Side-chain recognition at a YwqK family antitoxin

The target is a toxin-antitoxin system YwqK family antitoxin from Balneolaceae.

Target sequence: MKNEIRFLTAGLFLISVLMSACSEEQSARQQHYFLKGYDELEFRTTDGVKVHPDQFIQARQRNGHRFYEVVDTSLTLVHKITDEPYDGYIRTFHRDRYNLNLQGEFENGKMFRLRYWHPNRTLGMDADLRDSTLSVWTSAGKIGIEANADEIYYYYPGQNAIKEIISDTMRSYFDTEGNLEHYSKYTDTASIHYYANGQKRAFYPFTQNVGLHGTVKEWYPNGQLKVKGRYANRKQVGTWTKYDSLGNVEERIEY

Starting binder sequence: MKFKKFKKFKKFKKGNQVIVAIVNYLQKLKRKEKKNGELDDEDEEIMEMPIEVLQVLLPMMGMDDIDFDDMDDDDFDDLLDMF

A model of the two together, with the target as the first chain:
């Protein structure tokens, strides 16, 4: 307790002093904060004409919902003097200064496309922020991630095989041969996990903004209850019971 | 009795799949590193991509000062809850 109090007090004081001195310097530099490598940062118009980065600043959109102001912030890159939204692209380079690292494309001050290149100059990521699409490749050009507005696909790197599919209602897991290994379904109040044969494996209840909360059950592949317990606020509470595969109580632990 | 850490499972919100996919990918890489004690050469090469990308995307959403080096699974779940 004493050491935590002294640490927090000293940390808050140091942060306050550093933020005072850094906020003046970082205000000037934080026009470029969202892109690493500010020394090699390029701002260009849509037509490719270089413009100086210090002409622009992020401005908060003020049309957010009154109940969601913190969560619903939209930042727009605008000219400091004219308030005109930025149209163009921003790019950075890898530490070698020659190989393109990131490129962000802006329309009406908002980034609508972001691309990443590996140091070997192969395209490593292409994200369309308006359509919510994403492709990610290894430096050898092998697909690793694909996503759209509905689903996310993770691949085994270097293989043409899906490892995991994620949607808002389901997760499915596959081996390298394409066989389903297990899957899960979501409701508003629980995730329900299944063996590949469709039998329940686990039931995990959750509450909005709390996480795991409620009665947990797990089952053997033969359908017998394996574990029963309870979570409160993501912590185990109360009596947790483990059963053997014949349904007999094997162990109880009180939390 | 040993139980796996249970993670919050929520429906993904539509429209944020790009950020969600990248954050989940970073979490997968960190779990692999923790489990194996190291990443293989391809994973090490890729590890910088999600961090560099999120350092661009998250500030556009007004979310800065995120330290990805110290994040655990609960921290990733909290971040994902914002999307």
């Amino acid at each position: 307790m004493k050491n935590e109090i002294r640490f927090l007090t000293a940390g808050l004081f140091l942060i306050s002093v550093l933020m005072s001195a850094c906020s003046e310097e970082q205000s000037a530099r934080q026009q470029h904060y969202f892109l690493k490598g500010y020394d090699e940062l390029e701002f260009r118009t849509t037509d490719g004409v270089k413009v100086h980065p210090d002409q622009f600043i992020q401005a908060r959109q003020r049309n957010g919902h009154r109940f969601y102001e913190v969560v619903d912030t939209s930042l727009t890159l605008v000219h400091k003097i004219t308030d005109e939204p930025y149209d163009g692209y921003i790019r950075t380079f890898h530490r070698d200064r020659y190989n393109l690292n990131l490129q962000g494309e802006f329309e009406n001050g908002k980034m609508f496309r972001l691309r990443y290149w590996h140091p070997n100059r192969t395209l490593g990521m292409d994200a369309d922020l308006r359509d919510s699409t994403l492709s990610v490749w290894t430096s050898a050009g092998k697909i690793g991630i694909e996503a759209n507005a509905d689903e996310i696909y993770y691949y085994y790197p270097g293989q043409n095989a899906i490892k995991e599919i994620i949607s808002d209602t389901m997760r499915s897991y596959f081996d390298t041969e394409g066989n389903l290994e297990h899957y899960s379904k979501y409701t508003d109040t629980a995730s329900i996990h299944y063996y590949a044969n469709g039998q329940k494996r686990a039931f995990y209840p959750f509450t909005q903004n709390v996480g795991l909360h409620g009665t947990v059950k797990e089952w053997y592949p033969n359908g017998q209850l394996k574990v029963k317990g309870r979570y409160a606020n993501r912590k185990q509470v109360g009596t947790w019971t483990k059963y053997d595969s014949l349904g007999n109580v094997e162990e109880r632990i009180e939390y | 009795m040993k139980f796996k850490k249970f993670k919050k499972f929520k429906k993904f919100k539509k429209g944020n799949q790009v950020i969600v996919a990248i954050v989940n990918y970073l979490q997968k890489l960190k779990r692999k590193e923790k489990k194996n004690g190291e990443l293989d050469d391809e994973d090490e090469e890729i590890m910088e991509m999600p961090i560099e990308v999120l350092q661009v995307l998250l500030p556009m959403m007004g979310m800065d000062d995120i330290d990805f080096d110290d994040m655990d699974d609960d921290d990733f779940d909290d971040l994902l809850d914002m999307f």

Every structure and outcome here is a computed prediction, untested by experiment.

1. The first candidate is F12→H/V20→A/M49→L/V56→L. Binder loop residue F12 rests on target I166 and D168, and V20 in helix 1 grazes target I152 and Y154. In helix 2, M49 covers target Y116, M125 and V136, while V56 meets target F34, L35, M111 and L114. The substitutions yield a binder predicted to grip less firmly than the start, which remains the running best. In a shifted pose, H12 and A20 have no steady partners, L49 keeps only Y116, and L56 only F34 and L114. Reduced nonpolar packing is a likely cause.

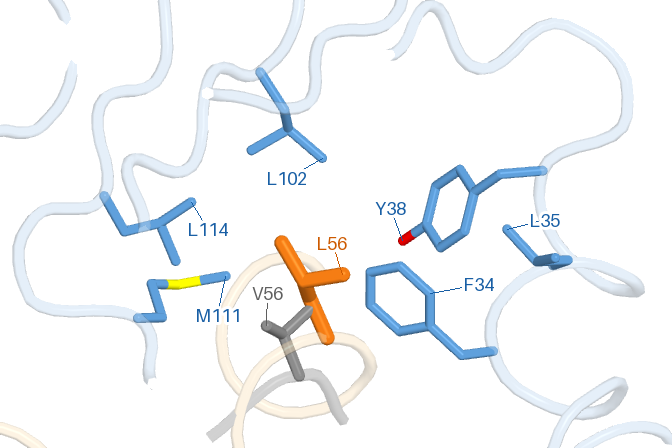
V56→L beside target F34, L35, M111 and L114, with the old side chain gray, the new one orange and target residues blue. Here and below, any dashes link polar atoms that lie close in one sampled model; the text follows the consensus of the predictions, so the two can differ.

2. In K8→R/M60→Q, loop residue K8 has no steady partner, and M60 in helix 2 lies against target F34 and F106. Predicted binding rises, and this becomes the running best. R8 packs against target R171 despite their like charges, while Q60 only brushes target F34, S74 and L75. These contacts do not explain the gain.

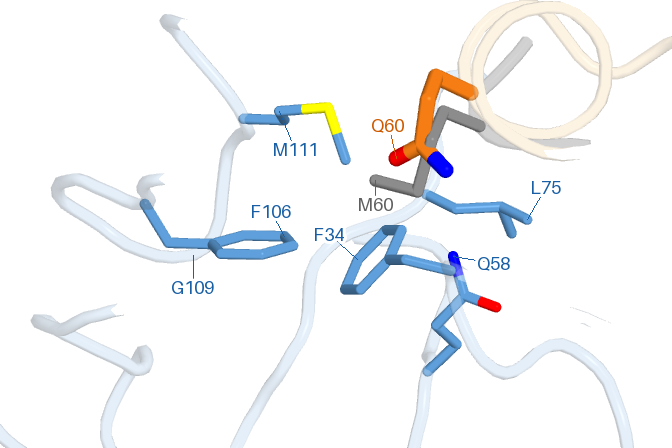
M60→Q near target F34, L75 and F106.

3. V53→G/L57→F/D65→G alters two helix 2 residues, V53 on target M125 and L57 on target L114 and L129, plus a loop residue with no steady contact. Affinity is expected to increase, and all three substitutions are kept. The pose shifts, and F57 adds target A127 to the leucine's partners. G53 skims target L114 and Y116, and G65 remains free. The aromatic ring plausibly covers this nonpolar strand surface more fully, perhaps using room vacated by the valine.

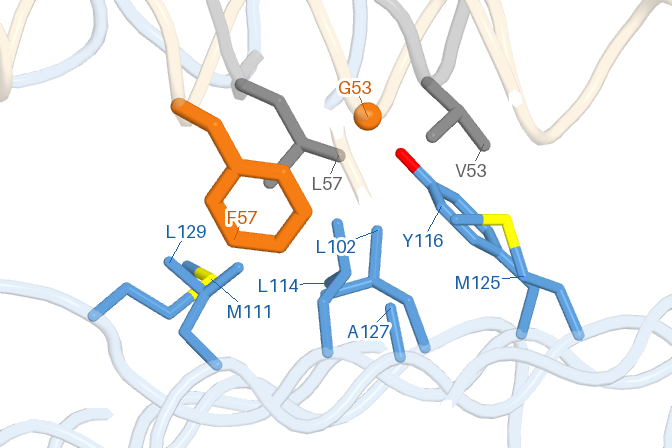
L57→F and V53→G over target L114, M125, A127 and L129.

4. Next comes F3→K/K11→P/E45→D/D64→P. In the binder's loops, F3 touches target E218, V227 and W240, K11 touches target D168 and pairs with D188, and D64 pairs with target R60. E45 in helix 2 meets target H118 and T138 and hydrogen-bonds to S139. Given these changes, the binder is predicted to bind better, so it becomes the running best. The pose shifts, K3 and P64 lack steady partners, and D45 retains the S139 bonds. P11 settles on target I166, S167, D168 and Y186. Its ring may stiffen the loop while adding packing, though no substitution is tested alone.

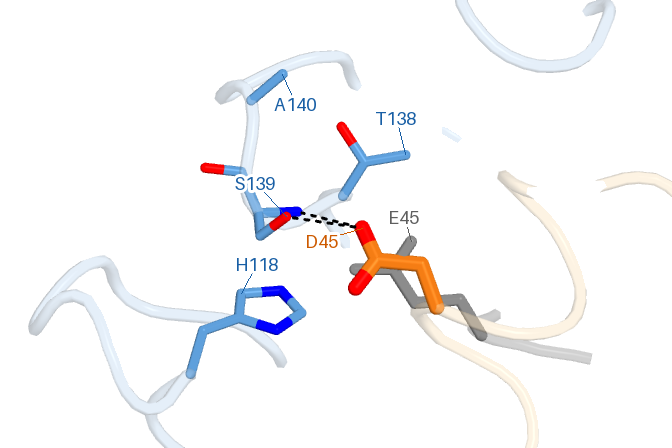
E45→D beside target H118, T138 and S139.

5. In F6→L/F9→E/D43→Y/F57→Q, loop residues F6 and F9 respectively touch target L212 and graze target Y186 and F206. D43 in helix 2 grazes target P157, and F57 covers target L114, A127 and L129. The variant is predicted to associate far less readily than the running best and is dropped. No reliable pose emerges. Removing three aromatic rings, two in favor of polar groups, probably sacrifices hydrophobic contact.

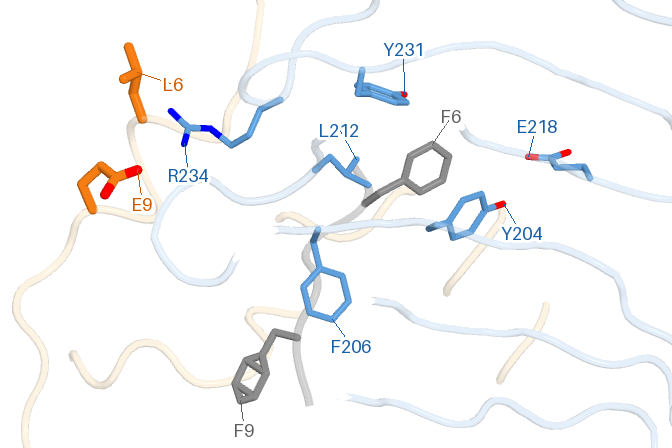
F9→E and F6→L, laid onto the earlier pose, near target Y204, F206 and L212.

6. F12→L/Q17→S/I46→T/F57→G also involves F57. F12 lies on target I152 and I166 through D168, Q17 in helix 1 bonds to the backbone of target N148 and A149, and I46 in helix 2 packs on target V136 and T138. This yields a far weaker predicted grip, and the running best stands. In a different pose, L12 keeps the same partners and S17 still bonds to the target backbone, but T46 and G57 hold nothing steadily. Losing two nonpolar anchors from helix 2 is the likeliest explanation.

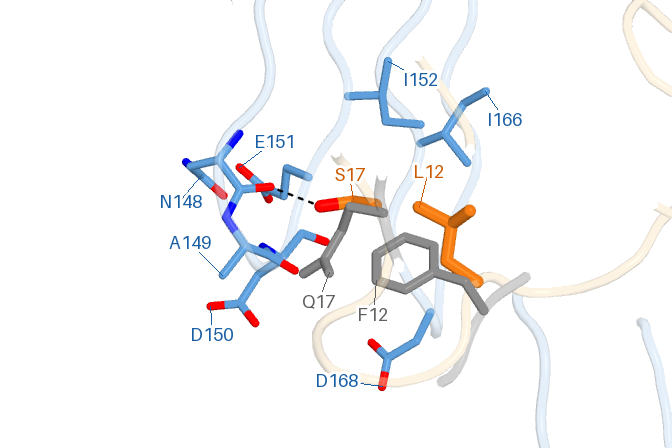
Q17→S and F12→L near target N148, A149, I152 and I166.

7. In R8→H/E42→R/E52→D/G53→R, R8 now has no steady partner. Along helix 2, E42 meets target T138, P157 and G158, E52 hydrogen-bonds to target Y116, and G53 skims target L114 and Y116. Predicted binding falls sharply, and the candidate is discarded. H8 finds target L212, and R53 bonds to target Y38 and N101, but R42 barely reaches P157 and D52 loses Y116. The pose shifts, perhaps because the bulky arginine displaces the helix. New hydrogen bonds need not mean a better fit.

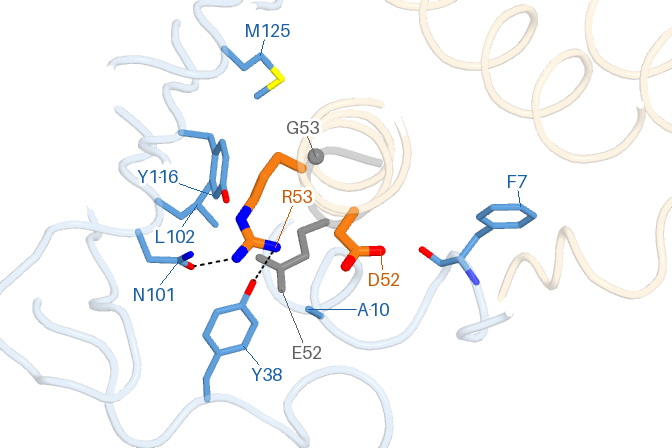
G53→R and E52→D among target Y38, N101, L102 and Y116.

8. M1→K/F9→R/Q17→M/E42→L replaces the terminal methionine, which lies on target V227 and W240. F9 grazes target Y186 and F206, Q17 bonds to the target backbone at N148 and A149, and E42 sits by target P157. Affinity is expected to decrease greatly, so nothing is kept. K1 loses its hold, R9 touches target Y186, and L42 moves to target I145. M17 spreads over target A149 through I152, I166 and S167, while binder P11 leaves target I166 through D168. Methionine lacks glutamine's hydrogen-bonding amide and may also crowd out the loop.

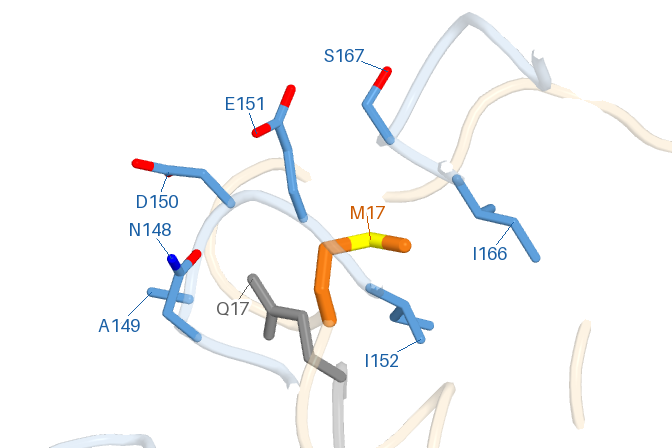
Q17→M against target A149, I152, I166 and S167.

9. In K10→I/A21→V/N24→Y, loop residue K10 brushes target D168 and Y186. In helix 1, A21 packs on target I152 and bonds through its backbone to target Y154, which also hydrogen-bonds with N24. With these substitutions the binder is predicted to bind far worse, and they are set aside. The complex has no dependable pose. Helix 1 approaches the target closely here, so the larger side chains may not fit.

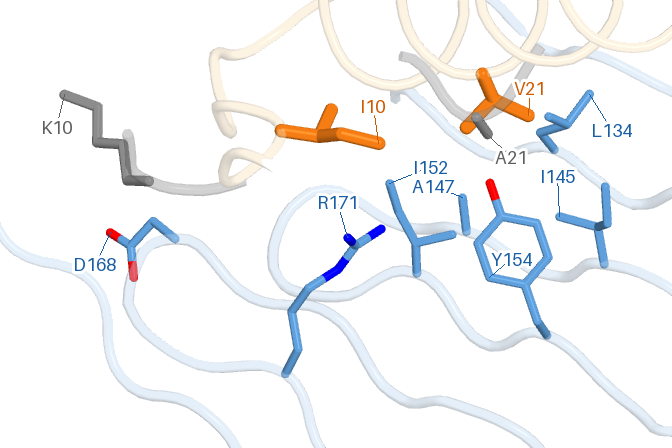
A21→V and K10→I near target I152, Y154 and D168.

10. F9→Y/F12→I/N24→R/K28→S changes the loop phenylalanines near target F206 and I166. It also replaces two helix 1 residues touching target Y154, of which K28 pairs with target E164. The variant is predicted to associate about as readily as the running best, which stays. Y9 packs on target F206, G211 and L212, and I12 keeps only I166. S28 makes no steady contact, but R24 takes over the salt bridge to E164. Gains and losses seem to cancel, and position 24 can evidently accept a long, flexible side chain.

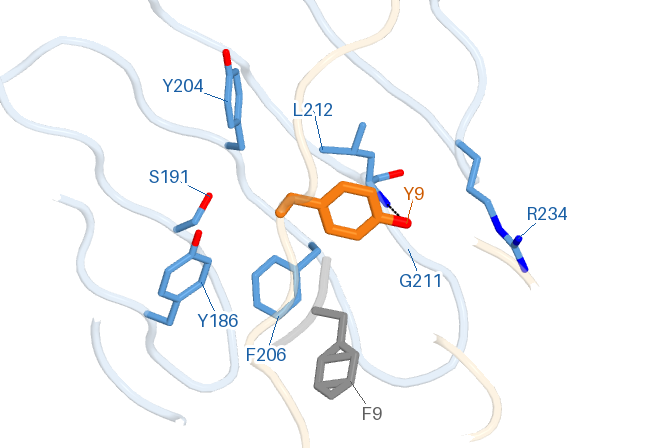
F9→Y near target F206, G211 and L212, with the old binder laid onto the new pose.

11. In F6→M/Y25→P/G53→Y, F6 touches target L212, Y25 in helix 1 lies on target I145 and Y154, and G53 skims target L114 and Y116. The resulting binder is expected to grip far less firmly and is not retained. Its placement is unresolved. Proline removes an aromatic contact and a backbone hydrogen bond within helix 1, while tyrosine at 53 may crowd the target. Either could account for the loss.

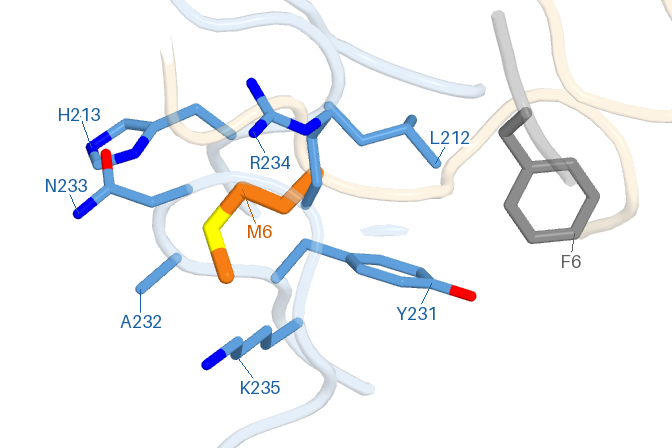
F6→M, laid onto the earlier pose, near target L212, Y231 and R234.

12. Y25→F/V56→F removes the hydroxyl from the ring on target I145 and Y154 and enlarges the valine on target M111. Modelled binding drops steeply, leaving the running best unchanged. F25 keeps both partners, whereas F56 turns to target F34, L35 and L41. The pose shifts, and binder I46 loses target V136. Bulk at 56 may push helix 2 out of place, consistent with the earlier leucine, though the missing hydroxyl could also matter.

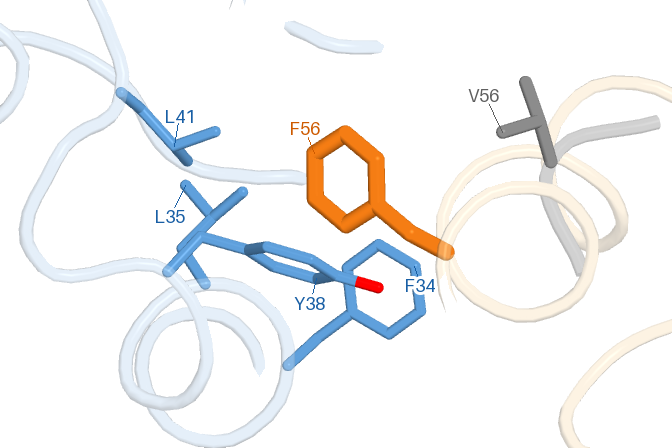
V56→F beside target F34, L35 and L41, with the old binder laid onto the new pose.

13. F12→Y/V20→F/A21→G alters three residues that all touch target I152. Affinity is expected to stay about the same, and the running best is retained. In a shifted pose, Y12 preserves its packing and adds a hydrogen bond to the backbone of target D150, although binder K14 loses its salt bridge to that residue. F20 still meets I152, and G21 keeps the backbone bond to target Y154. Position 20 appears to have room to spare, while 21 tolerates shrinking.

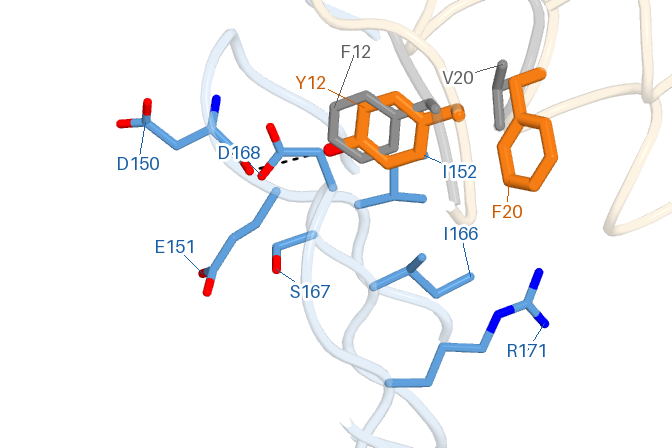
F12→Y and V20→F near target D150, I152 and I166.

14. In A21→W/Y25→Q/P59→D, A21 and Y25 both contact target Y154, along with I152 and I145 respectively. P59 in helix 2 packs on target L75 and shares a backbone hydrogen bond with it. So altered, the binder is predicted to bind much worse, and the candidate is dropped. No pose can be trusted. Tryptophan probably overfills the space at 21, while the other substitutions put polar groups against nonpolar partners.

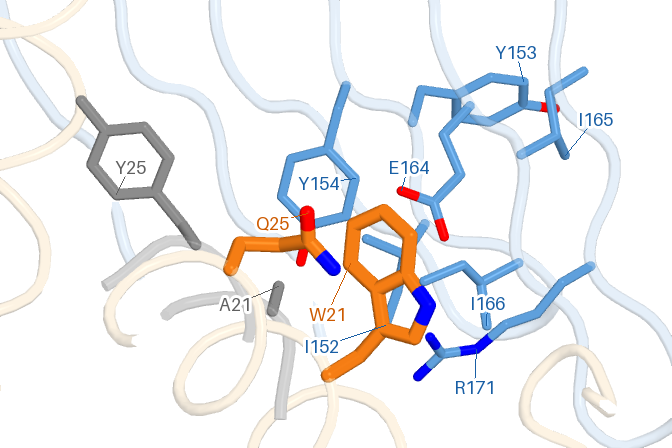
A21→W and Y25→Q, laid onto the earlier pose, near target I152, Y154 and E164.

15. In G15→R/V20→I/I46→M, loop residue G15 brushes target S132, V20 touches target I152, and I46 lies on target V136 and T138. Predicted association roughly matches that of the running best, which stays. R15 has no steady partner and I20 touches the target only lightly. M46 keeps both contacts and adds target W137 and G144, suggesting that another sizable nonpolar residue serves here. The shifted pose costs binder P11 several contacts, perhaps offsetting that gain.

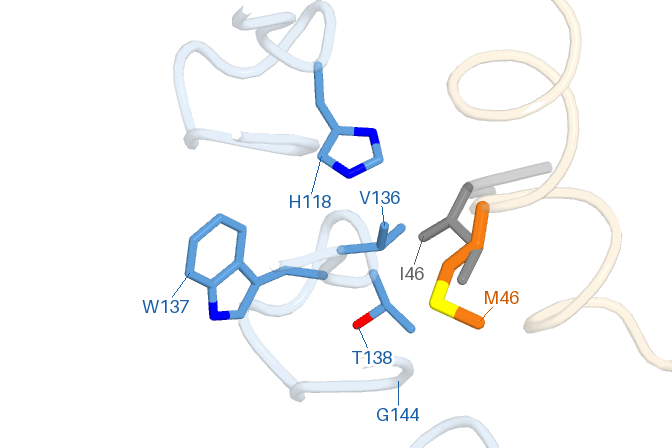
I46→M beside target V136, W137, T138 and G144.

16. P11→M/G15→S/A21→F/D43→F replaces P11 on target I166 through D168 and Y186, and A21 on target I152. G15 and D43 only graze target S132 and P157, respectively. This yields a binder predicted to grip far less firmly, and it is not kept. No credible pose is found. Every candidate that enlarges A21 fares this way, which points to crowding, although each carries other substitutions.

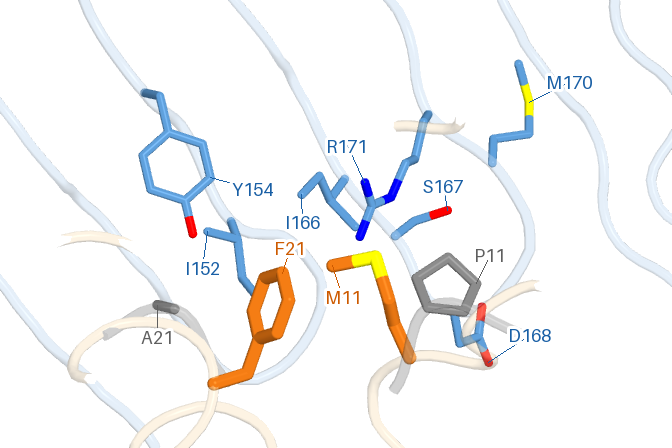
P11→M and A21→F, laid onto the earlier pose, near target I152, Y154, I166 and D168.

The best design overall is candidate 4, carrying K8→R/M60→Q, V53→G/L57→F/D65→G and F3→K/K11→P/E45→D/D64→P. It has a confidently modelled interface and is predicted to bind far better than the start.

Final binder sequence: MKKKKFKRFKPFKKGNQVIVAIVNYLQKLKRKEKKNGELDDEDEDIMEMPIEGLQVFLPQMGMPGIDFDDMDDDDFDDLLDMF

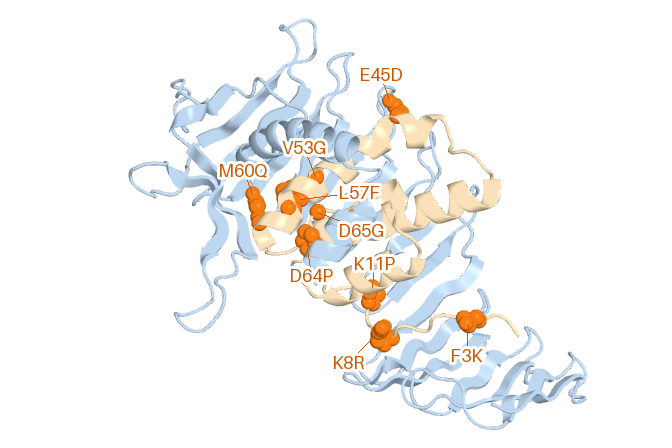
The final complex, with the target pale blue, the binder pale orange and side chains that differ from the start as orange spheres.

The predictions favor two helices packed closely against the target's strands, though grouped substitutions leave individual preferences inferred. Helix 2 is best served by phenylalanine at 57 over target L114, A127 and L129, methionine at 49 on target Y116 and M125, and isoleucine or methionine at 46 on target V136. Glycine at 53 and valine at 56 appear to permit that close approach. Helix 1 favors alanine or glycine at 21 and tyrosine at 25, against target I152, I145 and Y154. The preceding loop adds proline at 11 and an aromatic residue or isoleucine at 12, near target I166.

Polar groups complete the modelled fit: binder Q17 bonds to the target backbone at N148 and A149, binder D45 to target S139, and binder E52 to target Y116, while a basic residue at 24 or 28 pairs with target E164. The predictions disfavor bulk at 21, 53 and 56, small or polar replacements at 46 and 57, and proline at 25.